Biochemist: The target is a phage gp6-like head-tail connector protein from Eubacterium: MNIESKDVVKRLETLGYTLNDIDNGLLKLVINGVEQYIKNFCYIFDIPTELYFVAVDMAAGTLLRTKSSVGENVCDNIDFESDEIKSISEGDVSVTYNSDSSSSATAKYNALLDKLCNRDNELIAFRKLRW

The starting binder is a nanobody: QVQLQESGGGLVQAGGSLRLSCAASGSIDSFQFVGWYRQAPGKQRELLASIFDKPKPDYADSVKDRFTISRDNAKNTVYLQINSLKPEDTAVYYCNSYGWISVPTIEVYWGQGTQVTVSS

The two are predicted to dock like this:
Amino acid sequence: MNIESKDVVKRLETLGYTLNDIDNGLLKLVINGVEQYIKNFCYIFDIPTELYFVAVDMAAGTLLRTKSSVGENVCDNIDFESDEIKSISEGDVSVTYNSDSSSSATAKYNALLDKLCNRDNELIAFRKLRW
Amino acid sequence: QVQLQESGGGLVQAGGSLRLSCAASGSIDSFQFVGWYRQAPGKQRELLASIFDKPKPDYADSVKDRFTISRDNAKNTVYLQINSLKPEDTAVYYCNSYGWISVPTIEVYWGQGTQVTVSS
């Protein structure tokens, strides 16, 4: 199984982020890296169907983190009130003591990235012994 | 380790052209993905053009008819031809390359930048 670019694009759109055509190359790089990470972590040649949407989430999160690291203000484009982001955020207790709403949005964004990218606990069940 | 060095910037009159160069130290294969960005004072860094392993480059809509990215793997160099320059193109121009990712992180290598100034 391979991660389809269309599914990563759709996942980003549900989070409120519209991927520009200029980033198609970056998207392919991210997908290839996530696929290779999962294959290496699990000692497998093909990604199981059960991990497909985990892999899509990892690709979406990695792309967003990369866009932020190159200076794009990704956080402003994310709809933190969407049902998709509320669903992700409610599985993790996040408390801010500051009244600065900019700082709160950054904290929510970092929590989103963590939830999308840090999936090793889900990958462990699919590890295999390799030759 | 990848090191990037931009050159070719300068002062040019509106309507003019420049050819920016991004030379990389390292193996010829270090150019998996190369992007050209610019940053004007007080603005966010903006991706202009990119080229990945396969030959079709991608461009921002704002520059797609005026800018051309190309690569010379033998020289380990990527070029940005910037034509029909306008005063609003005034910025520091950066190249970058993306390295191997370690989930959740892609390594990003930046050059020091080259100033382009377009006078009216």

With each chain numbered sequentially, how does it sit?

Structural biologist: It lies against a mostly helical surface. Its CDR3 residues Y98, V103, P104, I106 and V108 cover a largely hydrophobic patch that includes the target's L26, L29, V34, T66 and V70. CDR2 meets the target's loop at I22 and, with CDR1, the adjoining helix at G25. Framework residues also touch I22 and V70. All structures and binding outcomes here are predictions, with no affinity measurements behind them.

Biochemist: The binder's F33 rests on the target's G25 and L26, and its S50 hydrogen-bonds to the backbone of I22. What does F33->E + S50->Y do to binding?

Structural biologist: Predicted binding becomes weaker, and no reliable pose emerges. A charge against leucine or a ring in serine's small space could each be responsible.

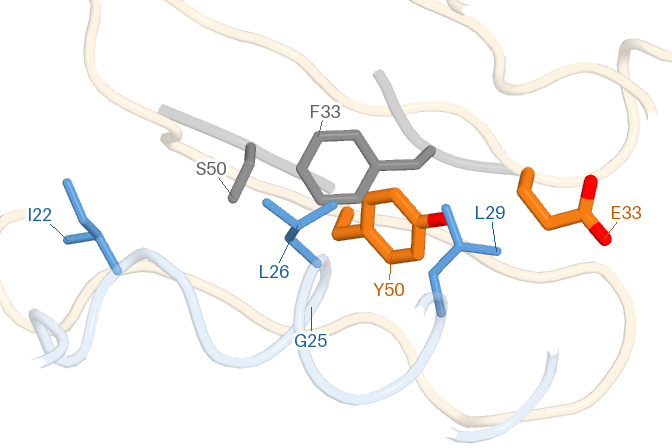
F33->E + S50->Y near the target's I22, G25 and L26, with old side chains gray, new ones orange and target residues blue. These views use one predicted model apiece and draw its polar contacts as dashes; the text counts only contacts that most of the models share.

Biochemist: In CDR3, P104 touches the target's R65 and C117, and V108 touches V70. What is the impact of P104->D + V108->T?

Structural biologist: Computed binding strength decreases, and the placement becomes uncertain. Both edits put polar groups at nonpolar contacts, but their effects can't be separated.

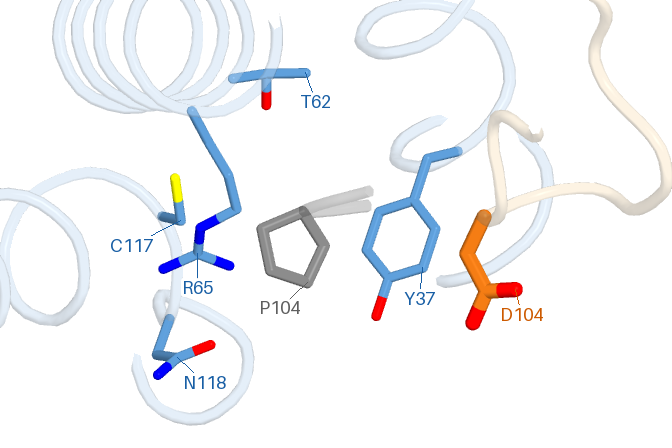
P104->D near the target's R65 and C117, with the mutant laid onto the parent's pose.

Biochemist: The binder's Y98 spans the target's L26, L29, T66 and V70. How would you rate Y98->N + P104->D for affinity?

Structural biologist: Null, most likely, in the prediction, so the parent stays. N98 only grazes the target, while D104 makes a backbone hydrogen bond to R65. The binder shifts, losing the S50 hydrogen bond but bringing its framework Y37 and R45 onto the target's I22. New contacts may offset those lost.

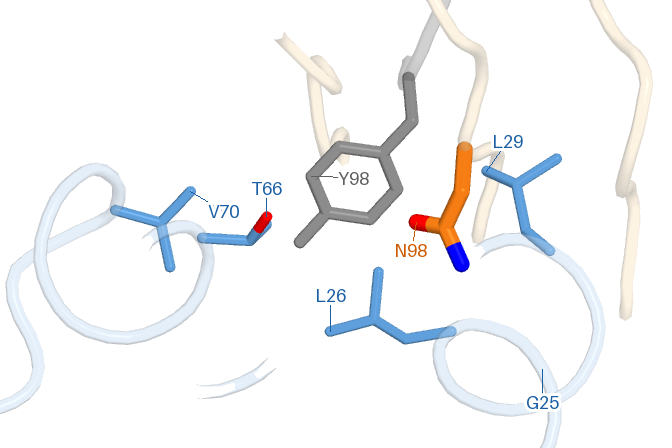
Y98->N beside the target's L26, L29, T66 and V70.

Biochemist: In CDR2, S50 bonds to the target's I22 and F52 lies over G25 and L29. Does S50->Y + F52->E make the association less stable?

Structural biologist: Yes, the modelled association is less stable, with no dependable pose. Tyrosine at 50 is again a suspect, but swapping a packed ring for glutamate could be enough.

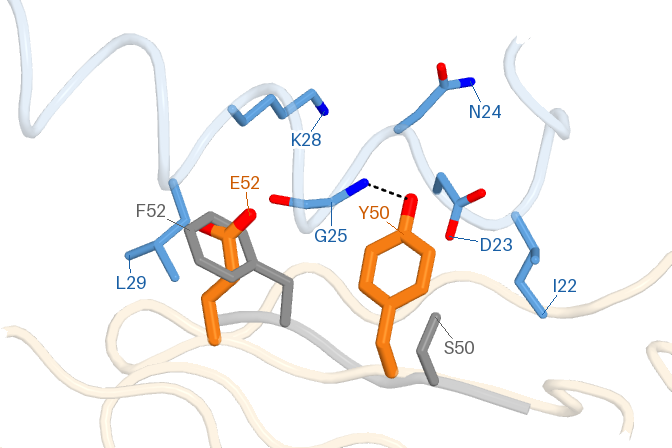
S50->Y + F52->E near the target's I22, G25 and L29.

Biochemist: The binder's D58 sits against the target's I22. Should I expect D58->N to boost binding?

Structural biologist: No, expect no real change, and we keep the parent. The similarly shaped asparagine still touches I22, suggesting that this contact doesn't need the charge.

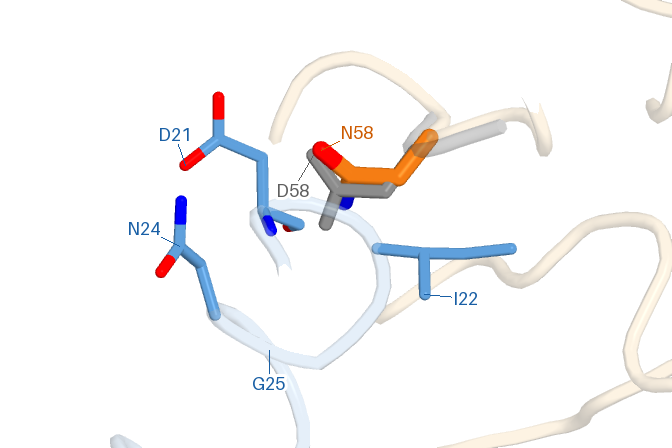
D58->N beside the target's D21, I22 and G25.

Biochemist: Does D58->G + V108->W, at the contacts with the target's I22 and V70 respectively, cost us anything?

Structural biologist: Yes, predicted binding drops, and the binder can't be placed with confidence. Glycine removes a contacting side chain and tryptophan may crowd V70. Either could matter.

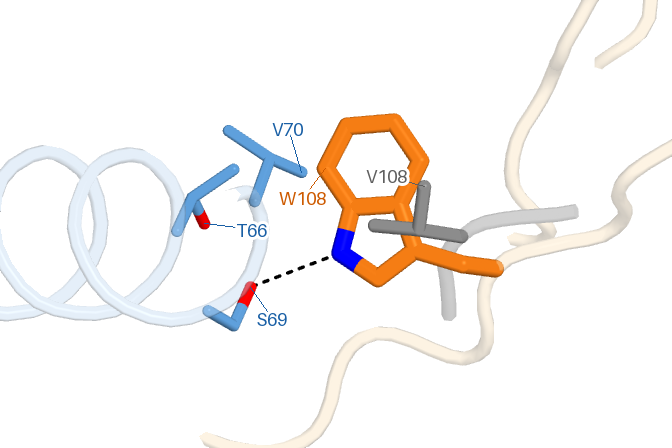
V108->W near the target's T66, S69 and V70.

Biochemist: What consequence does V108->P alone have, at that same contact with the target's V70?

Structural biologist: Binding is predicted to become stronger, making this the new parent. Proline keeps the V70 contact. The binder's F52 now reaches K28 and its D58 hydrogen-bonds to the G25 backbone, though I106 leaves T62. Proline is compact and nonpolar, and may stiffen CDR3 in a useful shape.

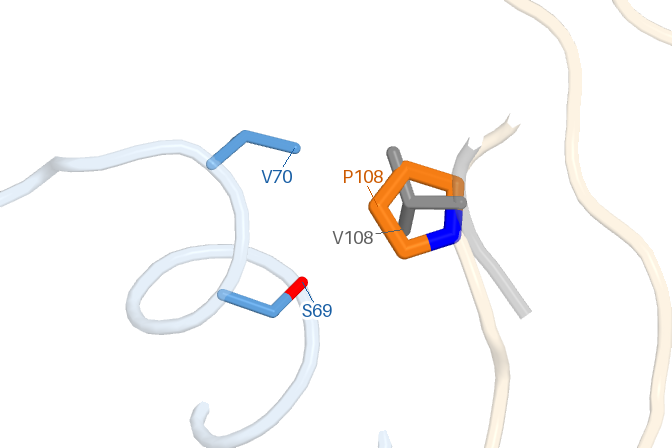
V108->P beside the target's S69 and V70.

Biochemist: In this parent, P104 touches the target's C117. How does P104->L affect binding strength?

Structural biologist: It decreases in the prediction. Leucine keeps C117, adds the target's V34, Y37 and M58, and makes a backbone hydrogen bond to R65, while the binder's W110 loses V70. The extra contacts don't explain the decline; perhaps the larger side chain unseats the rest of the loop.

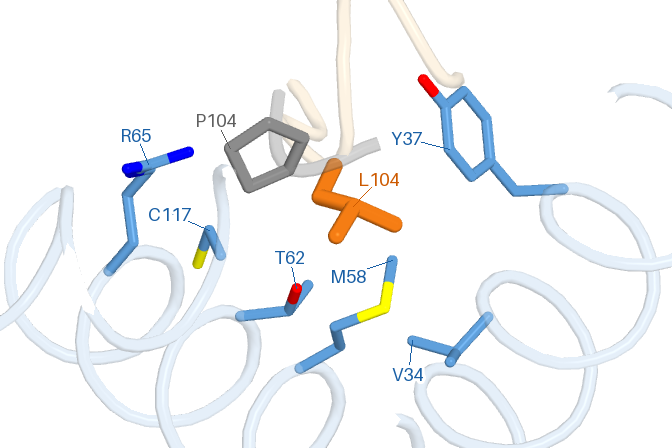
P104->L among the target's V34, Y37, M58, R65 and C117.

Biochemist: Y98 still covers the target's L26, L29, T66 and V70, and I106 touches T66. Is Y98->G + I106->V positive, negative or null?

Structural biologist: Strongly negative by prediction, with no credible pose. Trimming both side chains probably hollows out the central packing. Since the earlier asparagine mutant held up, losing the ring is unlikely to be the whole explanation.

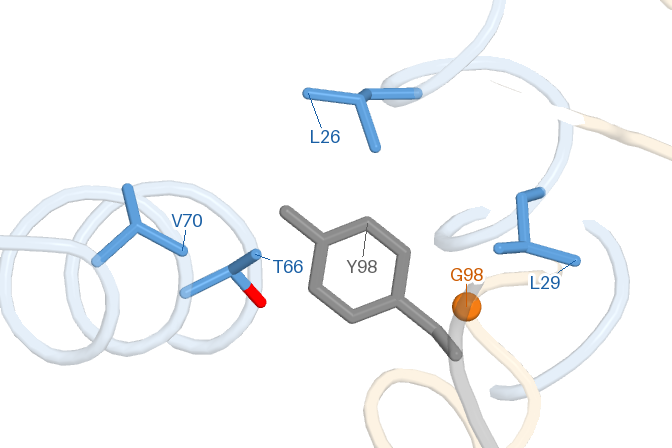
Y98->G near the target's L26, L29, T66 and V70.

Biochemist: D58 now touches the target's D21 and I22 and bonds to the G25 backbone. Does D58->T destabilize the association?

Structural biologist: Yes, the computed association becomes less stable. Threonine touches I22 and bonds to its backbone, but gives up D21 and G25. Its branched shape may fit less well than aspartate or asparagine.

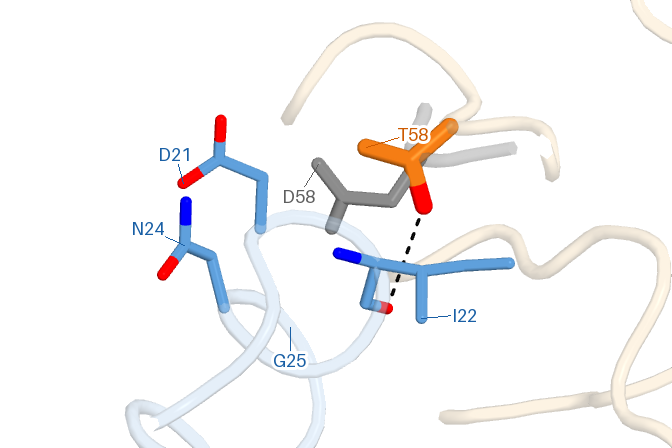
D58->T beside the target's D21, I22 and G25.

Biochemist: Would S50->H, at the hydrogen bond to the target's I22 backbone, boost binding?

Structural biologist: No, expect a decline. Histidine preserves that bond, and the binder's I106 gains V30 and T62, but its F52 loses G25 and K28 and its W100 loses V30. The larger side chain seems to disturb how its neighbors sit.

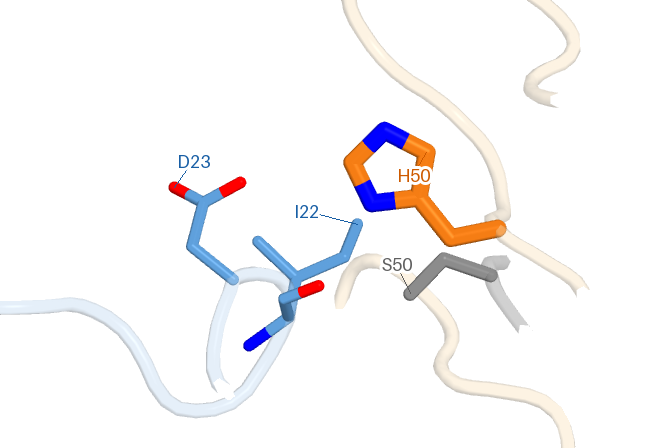
S50->H beside the target's I22 and D23.

Biochemist: Is there any cost to S50->G at that same I22 contact?

Structural biologist: Yes, predicted binding falls. Glycine only brushes the target's I22, without the hydrogen bond, and D58 loses its bond to G25. Together with histidine, this suggests the position needs both small size and a hydrogen-bonding group.

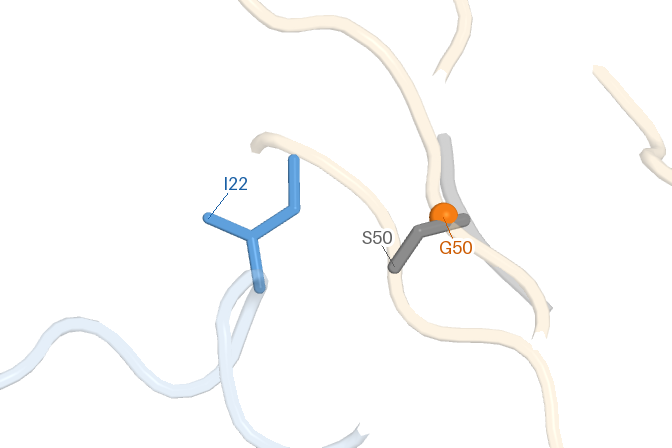
S50->G beside the target's I22.

Biochemist: The binder's I106 rests on the target's T66. What follows from I106->L?

Structural biologist: Modelled binding becomes stronger, and this becomes the parent, alongside P108. Leucine holds T66 and also reaches L29. It branches farther from the backbone than isoleucine, which probably lets it bridge the two helices.

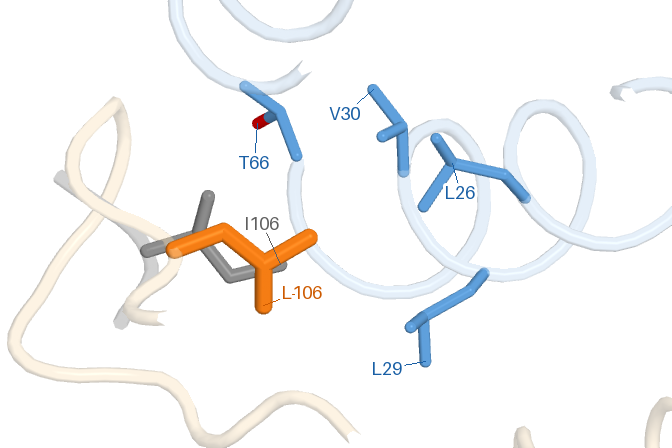
I106->L among the target's L26, L29, V30 and T66.

Biochemist: The binder's N96 just skims the target's V70, and P104 now touches T62 and C117. What impact does N96->I + P104->Q have?

Structural biologist: Predicted strength is essentially unaffected, so neither edit is kept. I96 remains marginal. Q104 makes a backbone hydrogen bond to R65 and bonds to the C117 backbone, but Y98 loses L29 and V103 loses V34. The polar gains may simply balance the lost packing.

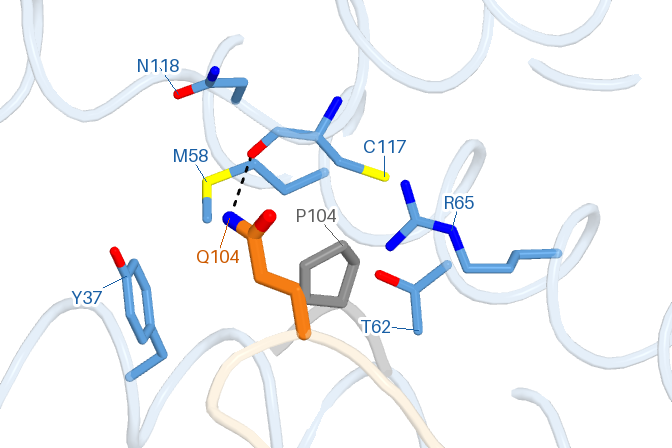
P104->Q near the target's T62, R65 and C117.

Biochemist: From those same starting contacts, how do you rate N96->T + P104->L?

Structural biologist: Negative, most likely, as computed. T96 has no lasting contact. L104 again reaches the target's V34, Y37 and M58, while Y98 loses L29, V103 loses V34 and P108 loses S69. This echoes leucine alone, though threonine may contribute.

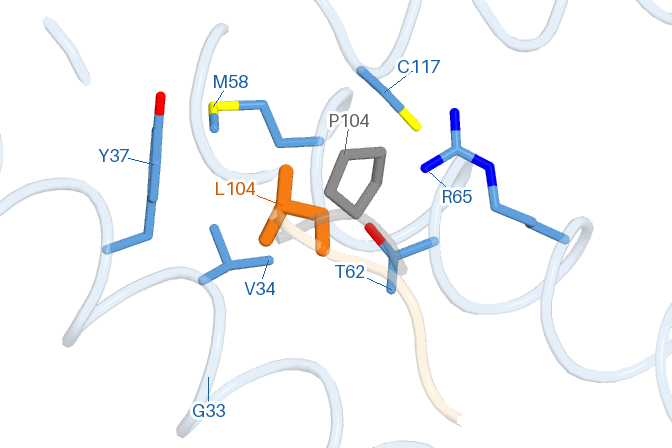
P104->L among the target's V34, Y37, M58 and R65.

Biochemist: F33 now lies on the target's G25, L26 and L29, and Y98 on L26, L29, T66 and V70. Does F33->Y + Y98->L make the association less stable?

Structural biologist: No, it is predicted to become more stable, and both edits join the parent. Y33 keeps the same partners, while L98 retains L29 and T66. The binder's W100 gains L29 and V103 gains G33, though D58 leaves D21 and P108 leaves V70. A smaller hydrophobe at 98 may let CDR3 settle closer, but neither edit can take sole credit.

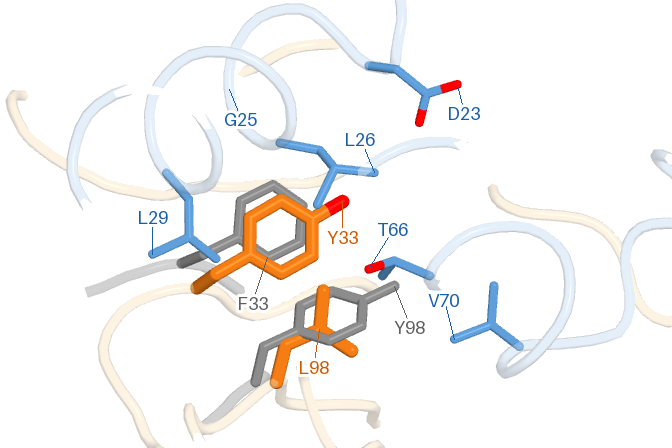
F33->Y + Y98->L near the target's G25, L26, L29 and T66.

Biochemist: The binder's F52 covers the target's G25, K28 and L29. Is a boost likely from F52->Y?

Structural biologist: No, expect about the same binding, so the parent stands. Tyrosine keeps those contacts and adds a hydrogen bond to N32, which may only repay the cost of taking both groups out of water.

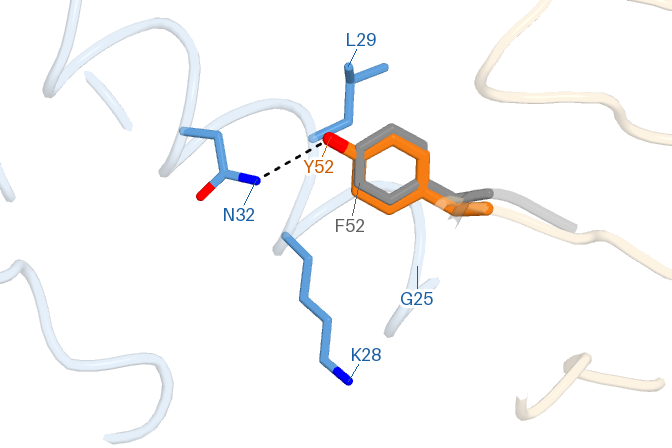
F52->Y beside the target's G25, K28, L29 and N32.

Biochemist: Which design is best overall?

Structural biologist: The one carrying F33->Y + Y98->L + I106->L + V108->P. Its predicted binding is far better than the starting design's, and its interface is confidently modelled. Its sequence is: QVQLQESGGGLVQAGGSLRLSCAASGSIDSFQYVGWYRQAPGKQRELLASIFDKPKPDYADSVKDRFTISRDNAKNTVYLQINSLKPEDTAVYYCNSLGWISVPTLEPYWGQGTQVTVSS

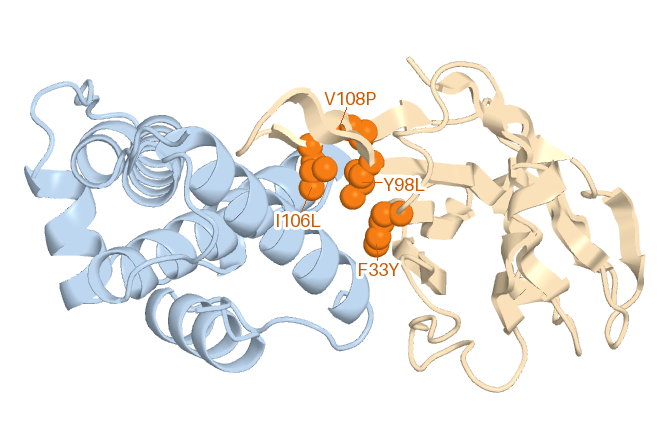
The final complex, with the target pale blue, the binder pale orange and side chains that differ from the start as orange spheres.

Biochemist: So what does this target want from a binder?

Structural biologist: The predictions favor well-fitted hydrophobic packing around the target's L29 and T66. The binder's L98 and L106 touch both, while aromatic rings at 33 and 52 cover G25 and L29. W100 and V103 extend the packing toward the target's V30, G33, V34 and Y37, although neither was varied. Proline is favored at binder position 108, and none of the mutants replacing P104 improves on its parent.

At the target's I22 loop, the predictions favor a small hydrogen-bonding serine at binder position 50 and aspartate at 58, where asparagine was tolerated early on. The binder's D53, also unvaried, forms a salt bridge with the target's K28.

They argue against rings or glycine at 50, threonine at 58 and leucine at 104. Glutamate at 33 or 52, tryptophan at 108 and glycine at 58 or 98 also look risky, though these appear only in paired edits. An added contact or hydrogen bond is no guarantee of better predicted binding, especially when neighboring residues lose their packing.